A phenylalanine set in a loop, with a valine beside it, marks the site considered here on a trypsin from Mycobacteriaceae. The binder is a 71-residue minibinder. All structures and effects on binding described below come from computation, and none is an experimental observation.

Target sequence: MTGTNNDWLSFDDFVPGIAIATDNISDSTHTLECTLAFLGRDSSGAAIAFTAGHCDQDGYTDRPYFTRKADPDNSIDLGDFTTFQTADQRNKVVKTDKDDWSDFAMITVDTALAATAEDNSRVAGVYRVTKVLDHHYLLNTNVTLCKFGFVSGETCGKVERVTESRIEADLFSLPGDSGAPAYVKLGNNEVAAVGILRGSPEGDDGYTEFTLLAPVLETTKATVFCGSSSCPAP

Starting binder: MSKKEVKLSKEDIEFLKEYGMEEYAKKPLTAFQWIEILNGSDREELGLTAEELRKVAKHLIKVFEENGIDF

Predicted complex (target, then binder):
């Protein structure tokens, strides 16, 4: 992999970029593995985590879990997937492009973990989120997009396409990176939040598609953390 | 993350040998442990290029799926 952080799989607690999983309801020895995107708050102020929508699948439990570095043999439930991902909500986000839909899910973080979510908002435990970028900015500024997925680590590449709900870049990703936070590096370990990893076309793991975060936040009235505060609207 | 140890076929072990990784196949490992080898503190000691690491990761993803880990 091309990741730059030798310790990215070894987090003291959950952070953006950590692996999350659900168990198959019929066979708990089978799991669905994804990456946690960003942490924030829903419209009621409850702590939440974002991931990809296809990480919340029928046939798997609705309680994603993670593992701490100091206790690798024990999984800890993060929270509950919300029922926020209806076809109507997806359609509202992609109203300007018939084939361009948002692929996101929200997890209501268990109350016992809410303070940890506030403290642990750095991508990979390193990158402080300072703002959210929207498609207007991304269309008008030549940027390098990065993501941090639990399978392939940090990968970066040139943005090739931006729509109102999606961004696509020449960067490497693998299955399991679904839900990974996508960001633009600002220097000094600061990043701008951009999106949530959706996937790659079959046979093209060097080209990755992401759901844009800004319209998800606008539609859901959720926010993401910028330090201990909510990020300003873009 | 699944705690299930990943079963490697003889063909998988021959693949790993081509990349100097057969020592890791001498004991059972979980998918998480395999991913940590490729992306954690051991990565630089492997002496593999980014392209070689990607090939190994793609192979291991297939093995993980055969062992009940979906993505």
């Amino acid at each position: 992999m091309t990741g730059t952080n030798n310790d990215w799989l070894s987090f003291d607690d959950f952070v953006p970029g950590i692996a999350i999983a659900t168990d198959n309801i019929s066979d708990s020895t089978h799991t669905l593995e994804c990456t946690l995107a960003f942490l924030g708050r829903d419209s009621s102020g409850a702590a939440i985590a974002f991931t990809a929508g296809h990480c919340d699948q029928d046939g798997y439990t609705d309680r994603p879990y993670f593992t701490r570095k100091a206790d690798p043999d024990n999984s800890i439930d993060l929270g509950d997937f919300t029922t926020f991902q209806t076809a109507d909500q997806r359609n509202k986000v992609v109203k300007t492009d018939k084939d361009d839909w948002s692929d996101f899910a929200m997890i209501t973080v268990d109350t016992a973990l809410a303070a940890t979510a506030e403290d642990n908002s750095r991508v990979a435990g390193v990158y402080r989120v300072t703002k959210v970028l929207d498609h207007h900015y991304l269309l008008n500024t030549n940027v390098t997009l990065c993501k941090f997925g639990f399978v392939s680590g940090e990968t970066c590449g040139k943005v090739e396409r931006v729509t109102e709900s999606r961004i696509e870049a020449d960067l490497f990703s693998l299955p399991g990176d679904s839900g990974a936070p996508a960001y633009v590096k600002l220097g000094n370990n600061e990043v701008a939040a951009v999106g949530i990893l959706r996937g790659s076309p079959e046979g093209d793991d060097g080209y990755t598609e992401f759901t844009l975060l800004a319209p998800v936040l606008e539609t859901t009235k959720a926010t993401v953390f910028c330090g201990s505060s909510s990020c300003p609207a873009p | 993350m699944s705690k299930k140890e990943v079963k490697l076929s003889k063909e998988d072990i021959e693949f790993l040998k081509e990349y100097g990784m057969e020592e890791y196949a001498k004991k059972p490992l979980t998918a998480f442990q395999w991913i940590e080898i490729l992306n954690g503190s051991d990565r630089e000691e492997l002496g593999l290029t980014a392209e070689e690491l990607r090939k190994v990761a793609k192979h291991l993803i297939k093995v993980f799926e055969e062992n009940g880990i979906d993505f």

At the outset, binder helix 3 lies against target W8, L9, F150 and V151, helix 5 meets target F172, P175 and D205, and the binder's tail pairs with the backbone of target T31 and E33. Each step modifies the parent, the best design so far, and is compared with it.

Step 1, K58->I, leaves predicted binding about the same. The helix 5 lysine forms a salt bridge with target D205, whereas isoleucine rests against target F172. The hydrophobic contact may offset the lost charge pair. The parent is kept.

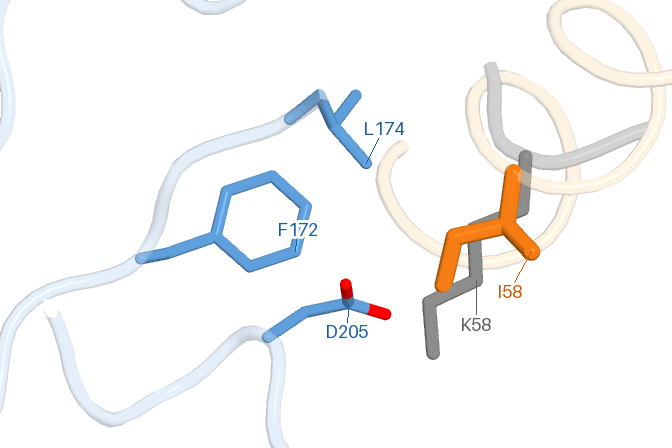
K58->I near target F172, L174 and D205, with the old side chain gray, the new one orange and target residues blue. The close-ups each come from a single predicted structure, whose polar contacts are dashed; the description keeps to bonds found in a majority of the models.

In step 2, N39->S ranks lower and is discarded. From helix 3, asparagine touches target M1 and W8 and hydrogen-bonds to the backbone of target V151. Serine only grazes the target, probably because it is too short in this pose.

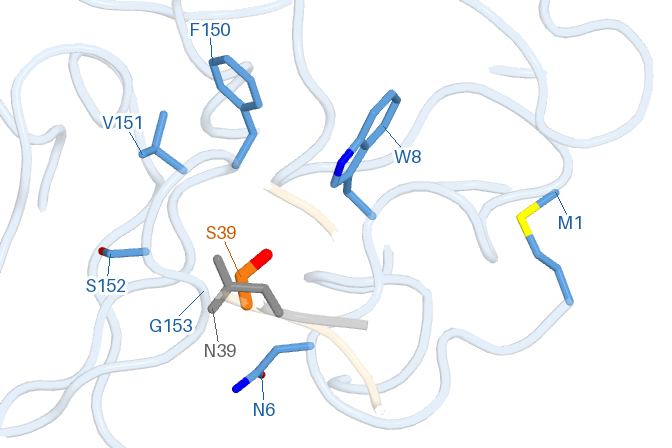
N39->S among target M1, W8, F150 and V151.

Step 3 pairs I61->A with G68->E and is predicted to impair binding severely. In the parent, helix 5 residue I61 contacts target P175, and tail residue G68 shares a backbone hydrogen bond with target T31. The variant cannot be placed reliably on the target, so no new contacts explain its rejection.

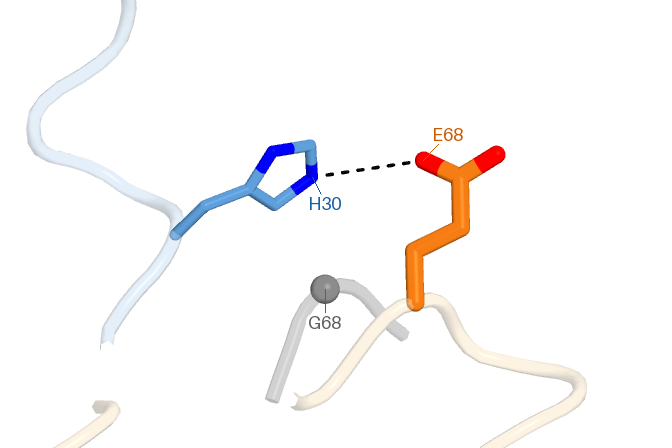
G68->E beside target H30.

Step 4 combines M1->W, R43->Y and R54->Y, and ranks lower. The N-terminal tryptophan extends a contact with target F150 across A19, A21, T31, E33 and Y65, while binder Y54 adds target L174 to F172. However, hydrogen bonds from binder R43 to target G3 and from binder S2 to target E33 disappear. The wider packing apparently does not compensate, and the parent stands.

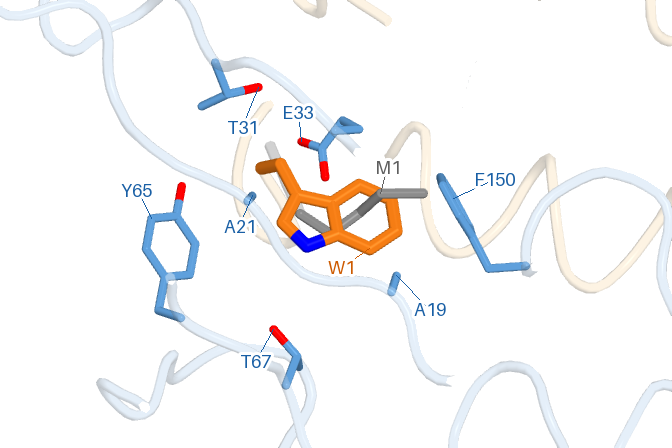
M1->W with target A19, A21, E33, Y65 and F150.

Binding is predicted to be impaired by E36->Y with D70->N in step 5. In helix 3, tyrosine trades a hydrogen bond to target S10 for contact with target L9. In the tail, asparagine preserves the bonds to target T31, E33 and Y60 but loses packing against L32. Either loss could matter, and neither substitution is kept.

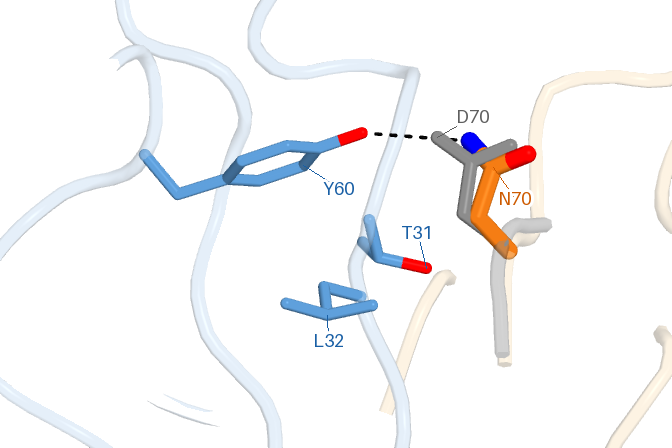
D70->N beside target T31, L32 and Y60.

Step 6 introduces N39->L, R54->M and I69->Y; the variant ranks lower and is dropped. Binder M54 and Y69 maintain contact with target F172 and E33, respectively. Leucine, with no polar tip, gives up the bond to target V151 and the contact with W8, a plausible cause that this combination cannot isolate.

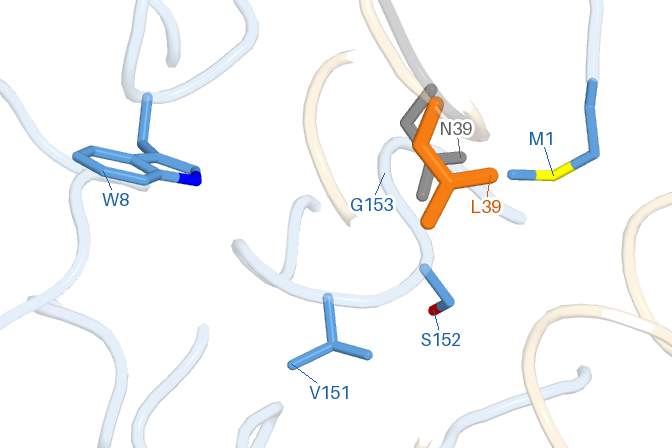
N39->L near target M1, W8 and V151.

In step 7, I35->F with A57->Q is predicted to improve binding. The helix 3 phenylalanine keeps target L9, F150 and V151 as partners but lets go of W8. In helix 5, where alanine touches only target M1, glutamine hydrogen-bonds to the backbone of target V151 and lies against S152 and L174. That bond may explain the gain, although the substitutions are not separated here. Both are carried forward.

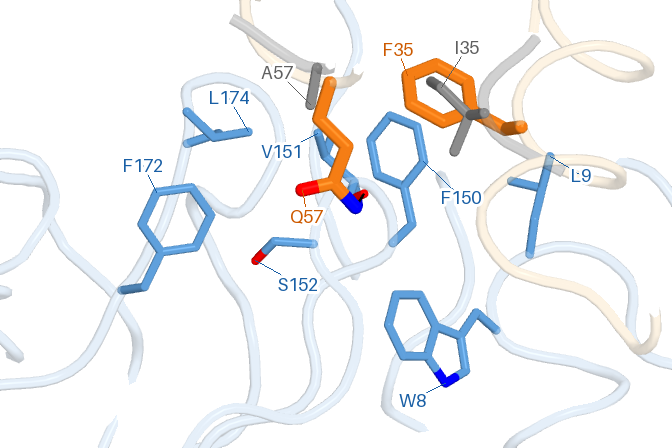
I35->F and A57->Q with target L9, F150, V151, S152 and L174.

Step 8, N39->D, ranks level with the parent and is not adopted. Hydrogen bonds to the backbone of target F150 and V151 give way to one with the backbone of target D7, despite that residue's like charge. This alternative anchor may compensate, as may renewed contact between binder I61 and target P175.

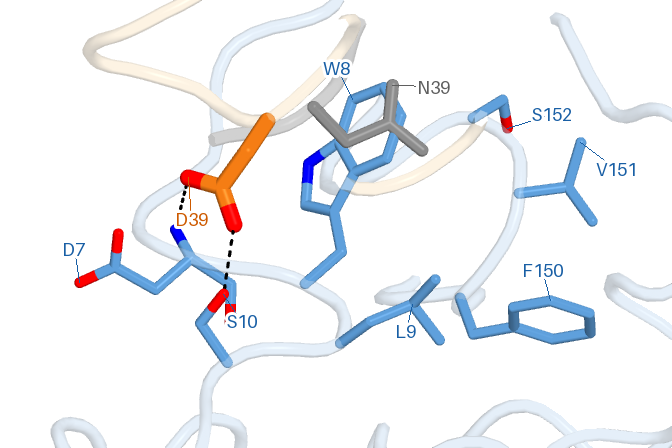
N39->D among target D7, W8, F150 and V151.

Q57->N, in step 9, is predicted to impair binding, so glutamine stays. Asparagine still touches target L174 but loses S152 and the bond to V151. Because the amide is unchanged and the side chain is one methylene shorter, reach is the likely limitation.

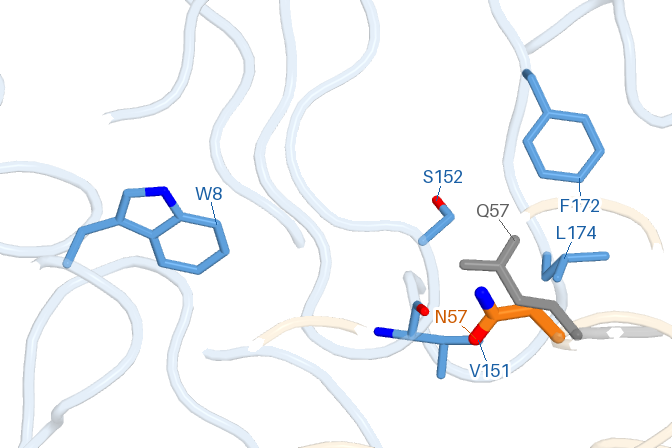
Q57->N near target V151, S152 and L174.

Step 10, R43->S, ranks higher and becomes the parent. The helix 4 arginine leans on target N5 and W8, whereas serine makes no lasting contact. Elsewhere, binder F32 gains target I20, A21 and E33, so the benefit may be indirect, through the seating of helix 3.

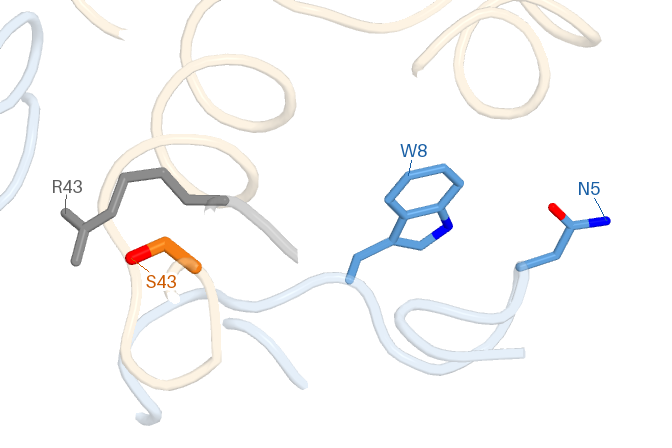
R43->S beside target N5 and W8.

With I69->V in step 11, binding is predicted to improve, and valine is retained. Both side chains sit against target E33. Binder K3 gains contact with target Y65, while binder F71 loses target E33. These small rearrangements do not clearly explain the result.

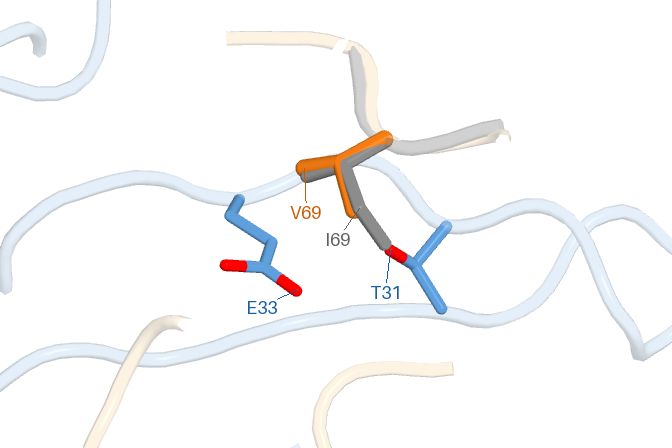
I69->V beside target T31 and E33.

Step 12 brings together N39->S, K58->R and I61->R, and ranks far lower. Binder S39 keeps the bonds to target F150 and V151, and binder R58 keeps the salt bridge with target D205. Position 61, however, moves from target V151 and L174 to P175, and the binder shifts. A charged residue may suit that hydrophobic patch poorly, though it is not tested alone. The parent remains.

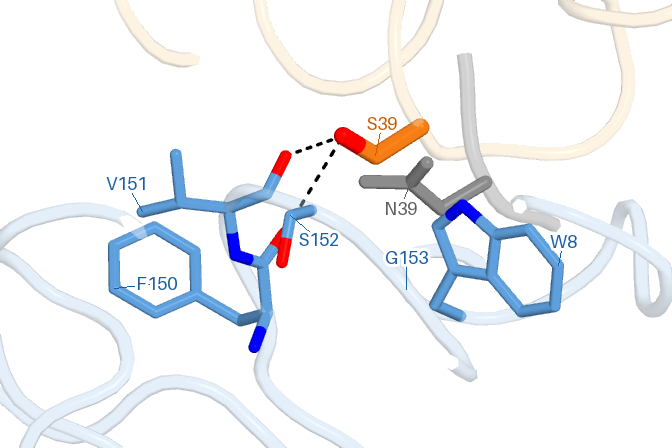
N39->S with target F150, V151 and G153.

In step 13, N39->V is predicted to impair binding greatly and is rejected. Valine contacts target L9 and V151, but its nonpolar side chain cannot replace the hydrogen bonds to the backbone of target F150 and V151. The binder changes position, consistent with the loss of a polar anchor.

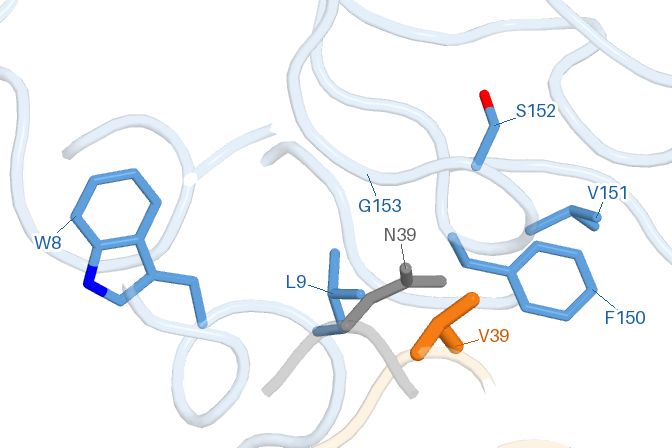
N39->V among target L9, F150 and V151.

Step 14 applies K3->E, S43->R and A50->K, which together rank higher and form the new parent. Near the binder's N-terminus, position 3 leaves target Y65 and S75 for target E33, bringing like charges close. Neither position 43 nor position 50, in helix 5, holds a stable contact before or after. The contacts do not account for the gain.

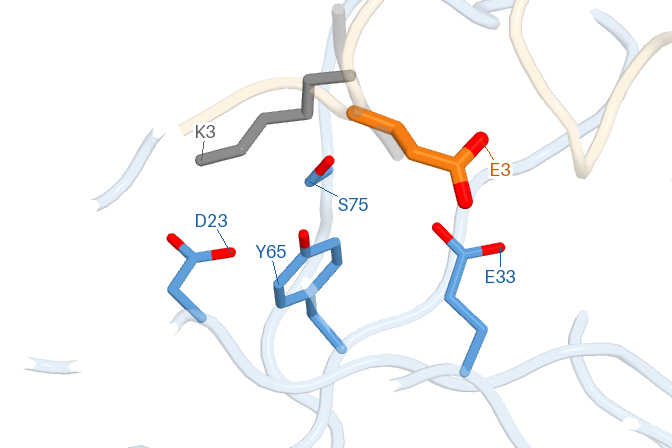
K3->E near target D23, E33, Y65 and S75.

For F32->W, I61->Y and N67->S in step 15, the ranking is much lower, and the parent is kept. Binder F32 fits against target A19, I20, A21, E33, F66 and T67, binder I61 meets target V151 and L174, and binder N67 merely brushes target T29. Larger rings might crowd the interface, but the variant has no dependable modelled placement to show it.

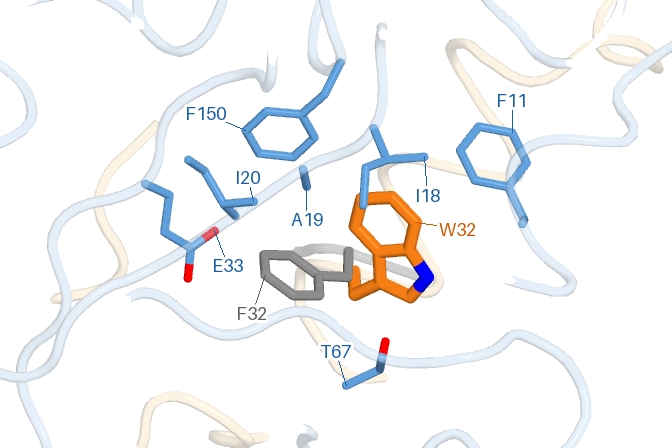
F32->W, overlaid on the parent's pose, with target A19, I20, E33 and T67.

Step 16, comprising F35->L, Q57->R and F71->L, is predicted to impair binding sharply and is set aside. All three positions lose target V151, including the hydrogen bond from Q57, and the binder is displaced. A new backbone bond between the binder's terminal L71 and target G176 appears insufficient to compensate.

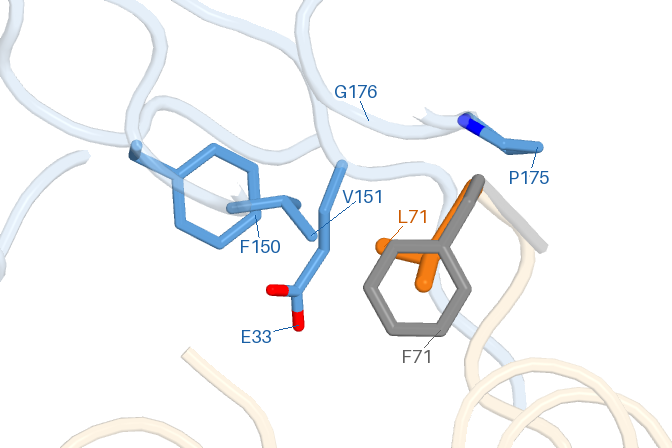
F71->L among target F150, V151, P175 and G176.

In step 17, Q57->T ranks far lower and is not kept. Like asparagine, threonine retains target L174 but loses S152 and the bond to V151, while binder N39 also loses target S152. This again suggests that position 57 depends on the reach of glutamine's amide.

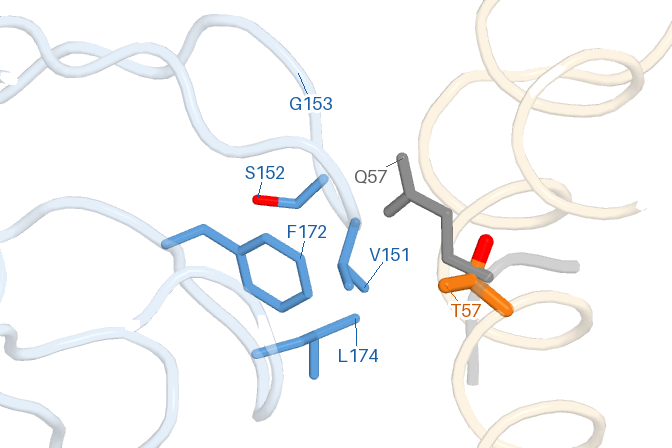
Q57->T near target V151, S152 and L174.

The best design overall comes from step 14 and ranks far higher than the start, with a confidently predicted interface. It carries K3->E, I35->F, A50->K, A57->Q and I69->V, with position 43 back at arginine.

Final binder: MSEKEVKLSKEDIEFLKEYGMEEYAKKPLTAFQWFEILNGSDREELGLTKEELRKVQKHLIKVFEENGVDF

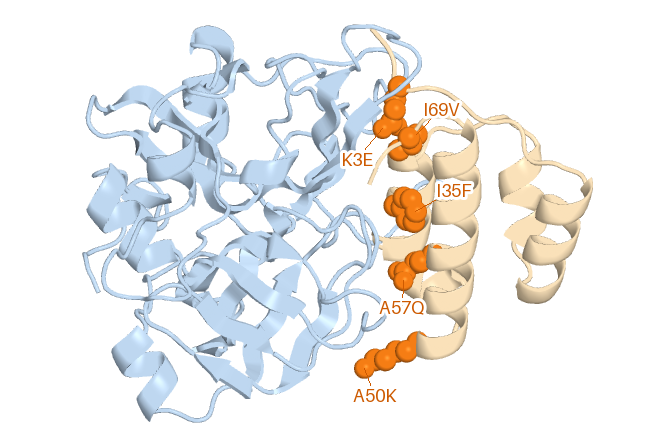
The final complex, with the target pale blue, the binder pale orange and side chains that differ from the start as orange spheres.

The predictions favor a binder that surrounds the target's F150–V151 loop with hydrophobic side chains while hydrogen-bonding to its backbone. Binder F35 and F71 supply aromatic packing, and I61 spans target V151 and L174, although these positions are varied only in combinations. The clearest preferences are polar: glutamine at binder position 57, and asparagine at 39, where aspartate is tolerated. Around this core, binder F32 covers target A19 to A21, and binder G68 and D70 pair with the target strand from T31 to E33, with valine preferred over isoleucine between them. The salt bridge from binder K58 appears replaceable, at least in the starting design.

The predictions disfavor shorter side chains at binder position 57 and serine or aliphatic residues at 39. More tentatively, they also weigh against replacing I61, enlarging F32 or reducing F35 and F71 to leucine.